Scientist: The surface this nanobody covers on KhpA, an RNA-binding protein from Actinomycetes, spans helices, an adjoining loop, a strand and the charged tail.

Target: MGAPTQEVIEHLVAGIVEHPDDVSVRTKQTRGGDLFEVRVNPSDLGKVIGRQGRTATAIRKVAAAVAGTGGARIDFVDVDRRS

Starting binder: AVQLQASGGGFVQPGGSLRLSCAASGFDDDFLYEGWFRQAPGKEREFVSAIRIDGYRTYYADSVKGRFTISRDNSKNTVYLQMNSLRAEDTATYYCARLRPSGGYSIDDASHYDVWGQGTQVTVSS

The predicted pose of the binder on its target:
């Protein structure tokens, strides 16, 4: 169930951000199920998380519905922590 | 406009614990991180900890790792800092602050935080 879910996440995030070419989604398999690592341009991270985290929550809910089994874990990676 | 109110400070012996709270009131604004900074007399304000608003990222200054834990309760719009194993060098005024979404930021740089609460005093003395 991972590949369709990864594509949906990628499509949603690319539609939200100002730099869609910088969007990448990597699926990692873990003992708890699939983990989707989402990377965006640092200037777009706020848009993907959204106010009160509501955009991130909505993305996770859509991904869970596509996966059909209680959801996918999504990590919006913060690659600019120290800069 | 949002207002941040820090509370929970006090006097404690070395090895003790305190839990700080940062409650937000007013219009909810956009922010990406909520953090704690501290300032001792004669020193620059320094980063302590931060949490991303979705709860999936936390950061700590090296001096507090393993002793302090940051958490957020979105239903109460409140961030907590649990401070354990307190030391004399933790004595400071603690401030909470919010970092708004922007094109560039450094989580540990106070100048990148736009909204600040009034401080709460933590004093660790034998």
């Amino acid at each position: 169930m991972g590949a369709p879910t990864q594509e949906v996440i990628e499509h949603l995030v690319a539609g939200i951000v100002e730099h869609p070419d910088d969007v990448s989604v990597r699926t990692k398999q873990t003992r708890g199920g699939d983990l989707f690592e989402v990377r965006v341009n640092p200037s777009d991270l706020g848009k993907v998380i959204g106010r009160q985290g509501r955009t991130a929550t909505a993305i996770r809910k859509v991904a869970a519905a596509v996966a059909g089994t209680g959801g996918a874990r999504i990590d919006f990676v913060d690659v600019d922590r120290r800069s | 406009a949002v207002q941040l109110q820090a509370s929970g400070g006090g006097f404690v012996q070395p090895g003790g614990s305190l839990r700080l709270s940062c409650a937000a009131s007013g219009f909810d604004d956009d922010f990406l991180y909520e953090g704690w900074f501290r300032q001792a007399p004669g020193k620059e304000r320094e980063f302590v900890s931060a949490i991303r608003i979705d709860g999936y990222r936390t950061y700590y200054a090296d001096s507090v790792k393993g002793r302090f834990t940051i958490s957020r309760d979105n239903s109460k719009n409140t961030v907590y800092l649990q401070m354990n194993s307190l030391r004399a060098e933790d004595t400071a005024t603690y401030y909470c602050a919010r970092l708004r979404p922007s094109g560039g930021y450094s989580i540990d740089d106070a100048s990148h935080y736009d909204v600040w609460g009034q401080g709460t005093q933590v004093t660790v003395s034998s």

Numbering is sequential along each chain, rather than by antibody convention. How do the two meet?

Colleague: All structures and outcomes here come from comparing computed interfaces, not from measurement. The binder's CDR1 meets target Ile49, Arg51, Gln52 and Asp78. CDR2 reaches target Arg60 and the strand at Asp75 and Phe76, while CDR3 extends toward the tail.

Scientist: Each step is compared with the reference, our best design so far. What happens to affinity when Tyr33→Gln and Tyr105→His enter the binder?

Colleague: Predicted affinity holds steady, and the reference stays. These CDR1 and CDR3 tyrosines both hydrogen-bond to target Asp78, whereas their replacements only graze the target. A new salt bridge from binder Arg52 to target Asp75 may compensate.

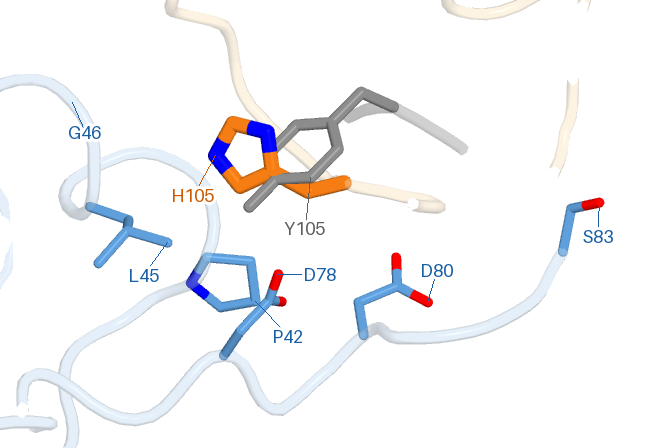
Tyr105→His near target Asp78 and Asp80, with the old side chain gray, the new one orange and target residues blue. Only one of the repeated predictions is pictured each time, with dashes for its possible hydrogen bonds; the discussion ignores those that don't recur across predictions.

Scientist: With Arg52→Ser and Tyr105→Glu, would the complex be more or less stable?

Colleague: Less stable, the prediction says. Binder Arg52, in CDR2, normally lies against target Phe76 and hydrogen-bonds to its backbone, while binder Tyr105 bonds to Asp78. The variant cannot be placed reliably, so its contacts are unknown.

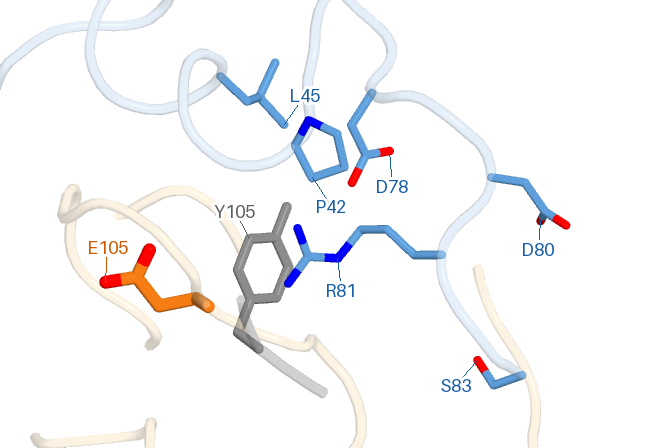
Tyr105→Glu near target Asp78, Asp80 and Arg81.

Scientist: Do Tyr59→Asp and Ile107→Trp compromise recognition of the target?

Colleague: No, predicted recognition is essentially unaffected, and neither swap is kept. Both original residues, in CDR2 and CDR3, rest against target Arg81. The aspartate finds no lasting partner, but the broad tryptophan ring meets target Asp78, perhaps offsetting the loss.

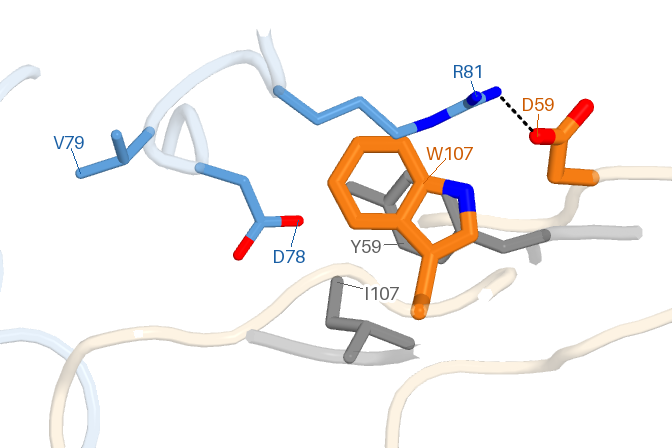
Ile107→Trp and Tyr59→Asp with target Asp78, Val79 and Arg81.

Scientist: How does affinity respond to Arg52→Asn with Ile107→Asp?

Colleague: It is predicted to fall, with no dependable binding geometry. Asparagine may be too short to reach target Phe76 as arginine does, and aspartate removes a hydrophobic contact with target Arg81. Either could matter.

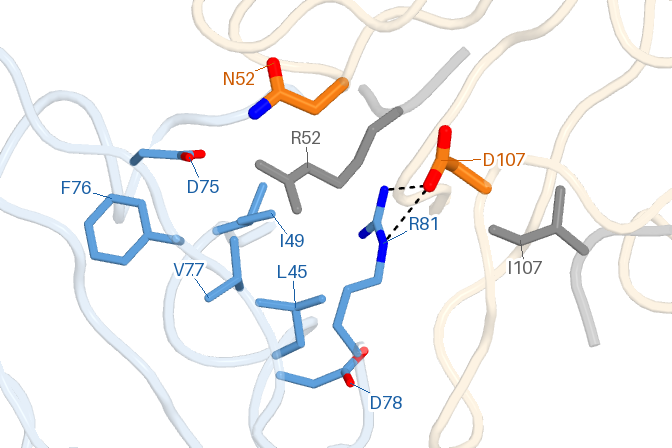
Arg52→Asn and Ile107→Asp with target Asp75, Phe76 and Arg81.

Scientist: Would Arg52→Met and Ser106→Val make the complex more or less stable?

Colleague: Less stable in the model, and its arrangement is uncertain. Binder Ser106 in CDR3 only brushes the tail, so I suspect the other swap: methionine is long, but lacks arginine's charge and cannot donate its hydrogen bond to target Phe76.

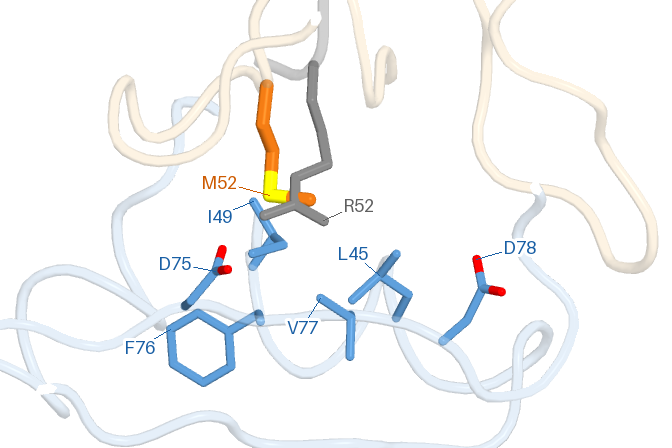
Arg52→Met beside target Asp75, Phe76 and Asp78.

Scientist: Does recognition suffer with Phe31→Tyr and Arg100→Gly?

Colleague: No, predicted recognition improves, and this becomes the reference. Neither position, in CDR1 and CDR3 respectively, touches the target steadily before or after. Elsewhere, binder Ile107 gains contact with target Arg82 and binder Asp108 hydrogen-bonds to Ser83, while binder Tyr105 releases Asp78. Glycine's flexibility might let CDR3 settle along the tail, but the swaps aren't tested separately.

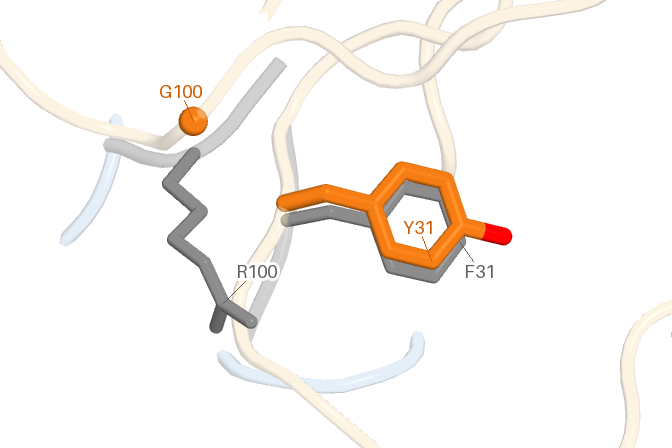
Phe31→Tyr and Arg100→Gly, with no target residue near enough to draw.

Scientist: What do Tyr105→Glu and Ile107→Leu do to affinity?

Colleague: Computed affinity stays about level, so the reference stands. Glutamate gives up tyrosine's packing against target Arg81 but has a backbone hydrogen bond with it. Leucine preserves isoleucine's backbone pairing and packing there, though not the contact with target Arg82. Backbone bonds can survive a change of side chain, which may explain the tolerance.

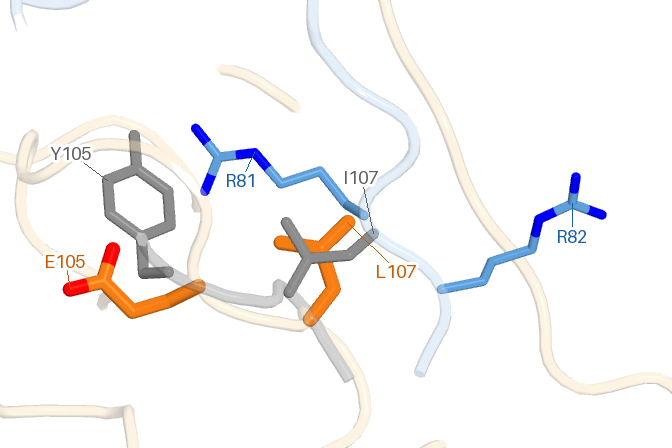
Ile107→Leu and Tyr105→Glu beside target Arg81 and Arg82.

Scientist: Is the complex more or less stable with Tyr33→Phe and Tyr105→Trp?

Colleague: Less stable, as modelled. Phenylalanine lacks the hydroxyl that bonds binder Tyr33 to target Asp78, and the packing against Arg81 goes too. Tryptophan lies against both of those target residues, apparently without making up the difference.

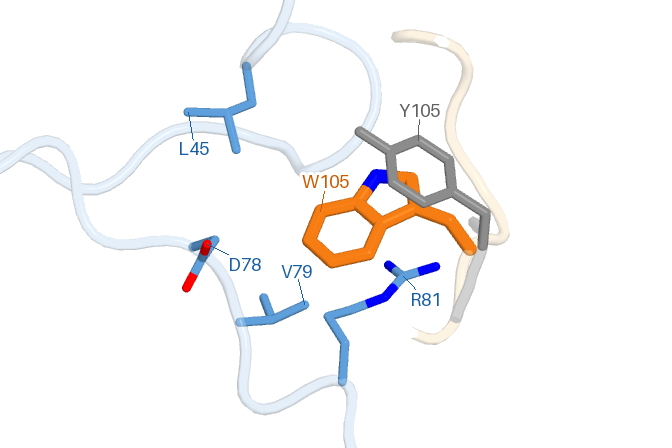
Tyr105→Trp near target Asp78, Val79 and Arg81.

Scientist: Do Arg52→Tyr and Ile53→Leu compromise recognition?

Colleague: Yes, severely, according to the prediction. In the reference, binder Arg52 bonds to target Phe76 and forms a salt bridge with Asp78, while its neighbour Ile53 touches target Gln52. A neutral ring cannot replace that bridge, though with no trustworthy placement the cause remains open.

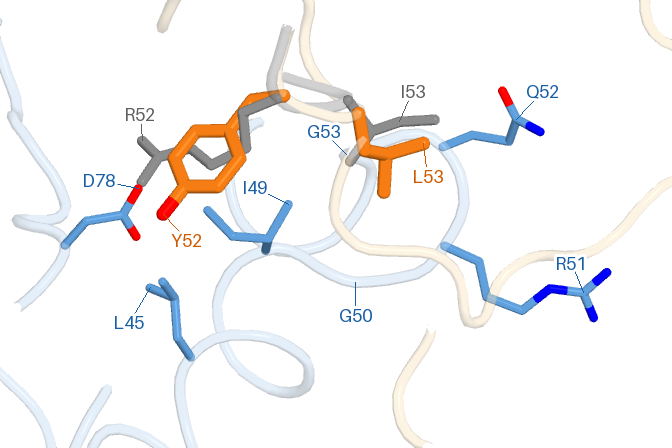
Arg52→Tyr and Ile53→Leu overlaid on the reference pose, near target Ile49, Gln52 and Asp78.

Scientist: Where does affinity go with Arg57→Leu and Gly103→Ile?

Colleague: Predicted affinity falls. In CDR2, leucine trades a salt bridge with target Asp75 for packing against Asp78, a poor chemical match. In CDR3, isoleucine rests on target Ser43, which glycine hardly reaches. Binder Ile107 also loses its hold on the tail.

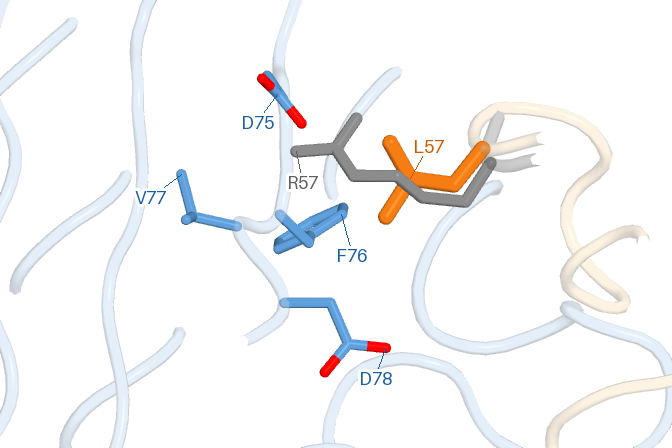
Arg57→Leu beside target Asp75, Phe76 and Asp78.

Scientist: If Arg52→Ser and Tyr56→Asp went in, how stable would the complex be?

Colleague: Far less stable by prediction, with no clear way to dock. The swaps remove the arginine that holds target Phe76 and Asp78 and the CDR2 ring that leans on target Arg60. A more negative loop may also suit the acidic strand poorly.

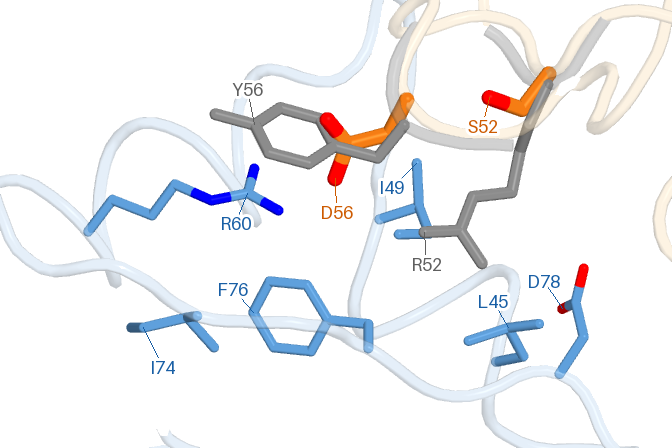
Arg52→Ser and Tyr56→Asp overlaid on the reference pose, near target Arg60, Phe76 and Asp78.

Scientist: Is recognition compromised by Tyr33→Ile and Tyr105→Glu?

Colleague: Yes, modelled recognition weakens. Isoleucine loses the tyrosine's contacts with target Asp78 and Arg81, glutamate merely skims the tail, and binder Ile107 loses its backbone pairing. Since Tyr105→Glu is tolerated alongside Ile107→Leu, losing binder Tyr33 seems the likelier cause.

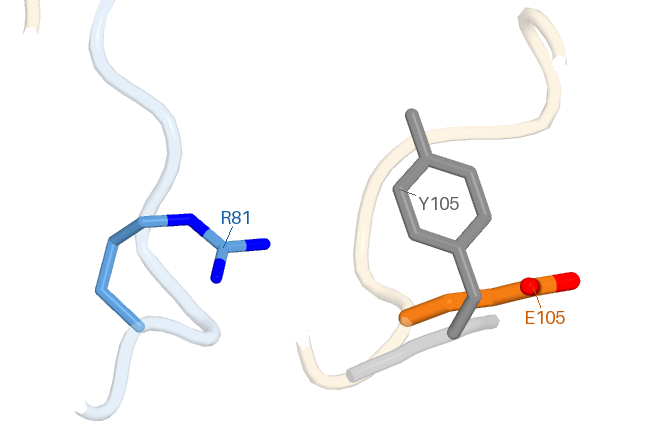
Tyr105→Glu beside target Arg81.

Scientist: What happens to affinity with Gly103→Met and Tyr105→Asp?

Colleague: Predicted affinity rises, and both swaps enter the reference. Methionine covers target Pro42 and Ser43, plausibly filling space that glycine leaves beside the helix. Aspartate largely lets go of target Arg81. Meanwhile, binder Arg52 shifts its salt bridge from target Asp78 to Asp75, and binder Tyr56 gains packing against Ile74 and Asp75 on the target's strand.

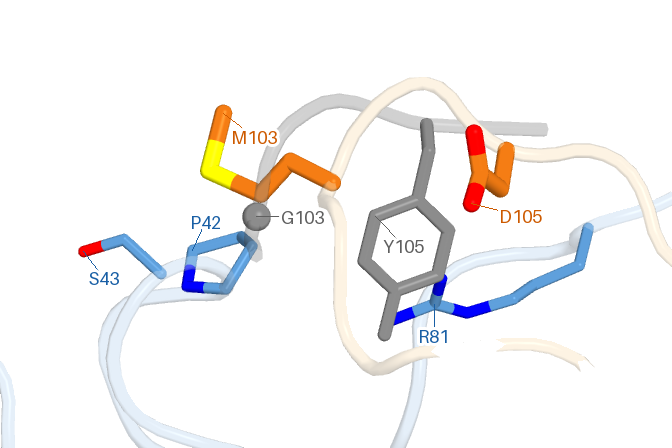
Gly103→Met and Tyr105→Asp with target Pro42, Ser43 and Arg81.

Scientist: Would Asp28→Glu and Tyr56→Asp leave the complex more or less stable?

Colleague: Less stable, as computed. In CDR1, the longer glutamate loses a hydrogen bond to target Gln52 and a salt bridge to Arg54. Binder Asp56 pairs with target Arg60, but sacrifices tyrosine's broad packing and sits near the like charge of Asp75. Binder Arg52 also loses its bridge to that aspartate.

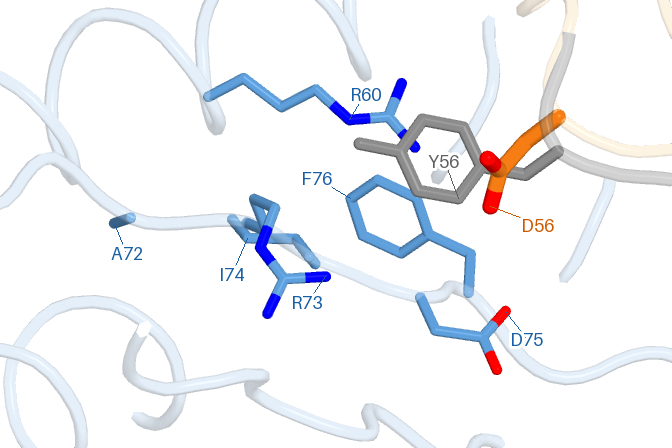
Tyr56→Asp near target Arg60, Ile74 and Asp75.

Scientist: Do Tyr59→Asp and Asp108→Glu impair recognition?

Colleague: Yes, predicted recognition drops sharply, leaving no reliable structure to inspect. Both original residues touch target Arg82, and binder Asp108 hydrogen-bonds to Ser83 at the target's end. Those bonds may need the shorter acid. However, the earlier tolerance of Tyr59→Asp comes from a different background, so either swap could be responsible.

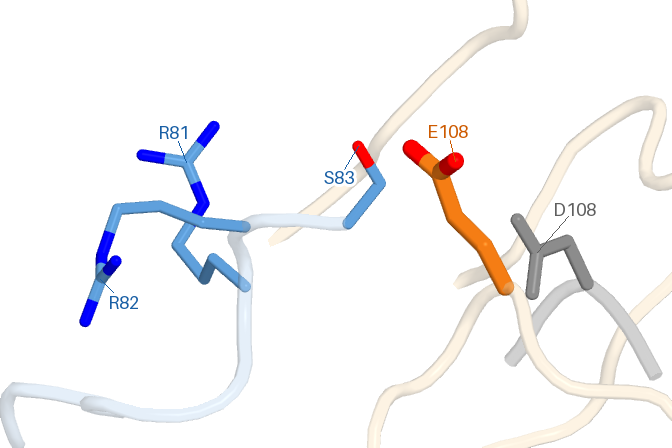
Asp108→Glu beside target Arg81, Arg82 and Ser83.

Scientist: How does affinity change with Met103→Ile and Asp105→Tyr?

Colleague: It is expected to rise, making this the reference. Isoleucine keeps the packing against target Pro42 but not Ser43, and tyrosine, like aspartate, only grazes target Arg81. These contacts don't explain the gain.

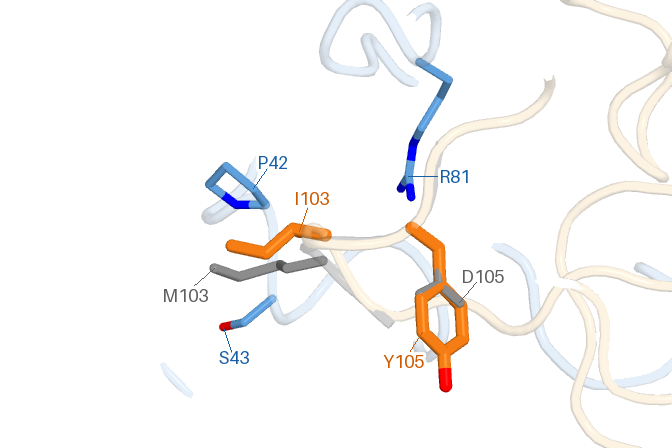
Met103→Ile and Asp105→Tyr with target Pro42, Ser43 and Arg81.

Scientist: And with Tyr33→Asp and Arg57→Lys, is the complex more or less stable?

Colleague: Much less stable in the prediction, and the binder's position is unresolved. Aspartate might repel target Asp78, to which tyrosine donates a hydrogen bond. Lysine stays positive but lacks arginine's forked head for pairing with target Asp75.

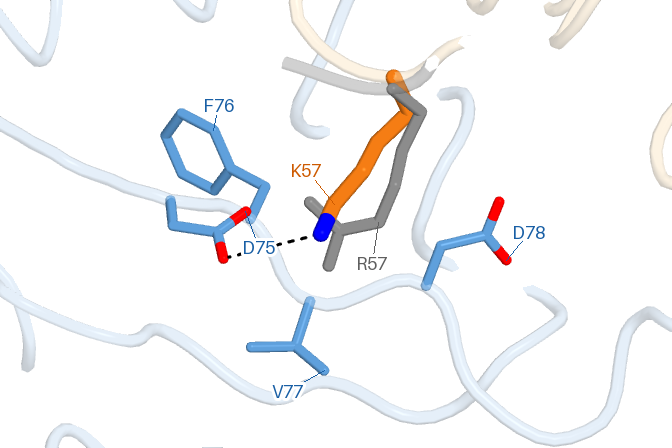
Arg57→Lys near target Asp75, Phe76 and Asp78.

Scientist: Do Arg52→Asn and Tyr56→Asp compromise recognition?

Colleague: Yes, the predicted loss is large. In the reference, the arginine bonds to target Asp75 and Phe76, and the tyrosine spans target Arg60, Ile74 and Asp75. Shorter side chains probably cannot maintain that grip, although the variant's geometry is too uncertain to confirm it.

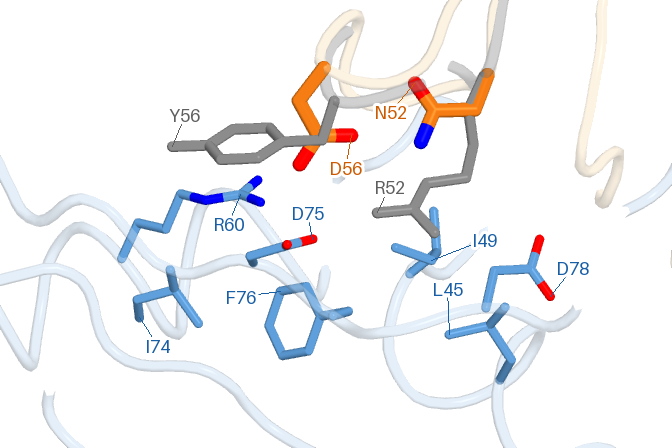
Tyr56→Asp and Arg52→Asn overlaid on the reference pose, near target Arg60, Asp75 and Phe76.

Scientist: What becomes of affinity with Arg57→Ser and Ser106→Thr?

Colleague: Computed affinity falls steeply. Binder Ser57 hydrogen-bonds to target Asp78, but the salt bridges from binder positions 57 and 52 to target Asp75 both disappear. Threonine keeps the contact with target Ser83, so the lost charge pairing is the more plausible cause.

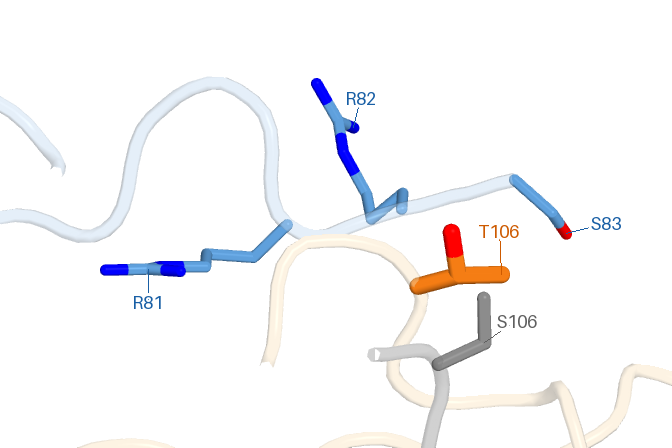
Ser106→Thr beside target Arg81, Arg82 and Ser83.

Scientist: Which design comes out best overall?

Colleague: The one carrying Phe31→Tyr, Arg100→Gly and Gly103→Ile, with Tyr105 restored. It is predicted to bind far better than the start, and its interface is modelled with confidence.

Final binder: AVQLQASGGGFVQPGGSLRLSCAASGFDDDYLYEGWFRQAPGKEREFVSAIRIDGYRTYYADSVKGRFTISRDNSKNTVYLQMNSLRAEDTATYYCARLGPSIGYSIDDASHYDVWGQGTQVTVSS

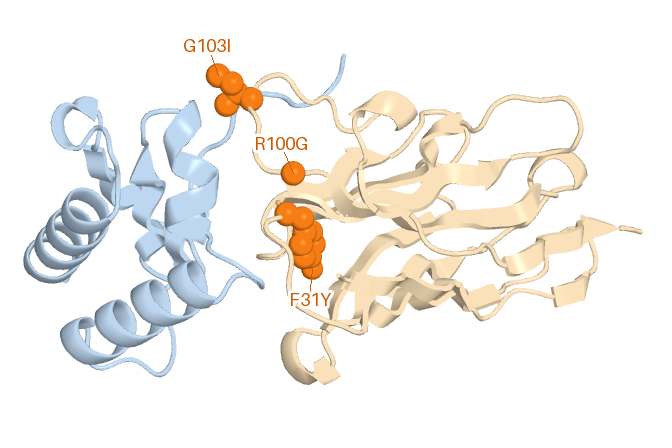
The whole final complex, with the target pale blue, the binder pale orange and side chains that differ from the start as orange spheres.

Scientist: So what does this target want from a binder?

Colleague: The predictions favor arginines at binder positions 52 and 57, facing target Asp75, with Tyr56 lying between the strand and target Arg60. Every step replacing one of these fares worse, although each includes another swap. Binder Asp28 and Asp54 meet target Arg54 and Arg60, while hydrophobic Leu32 and Ile53 on the binder cover target Ile49.

In CDR3, they favor isoleucine at 103 against target Pro42: it is the only net change across the last two improvements. Glycine at 100, together with Tyr31, accompanies a fuller hold on the tail through binder Ile107 and Asp108. Binder position 105 is more forgiving. Position 33 seems to prefer a hydrogen-bond donor near target Asp78, with glutamine the only tolerated substitute for tyrosine among those tried.

The predictions argue against stripping positive charge from CDR2 or putting an acid at binder position 56 or 33, close to the target's own aspartates.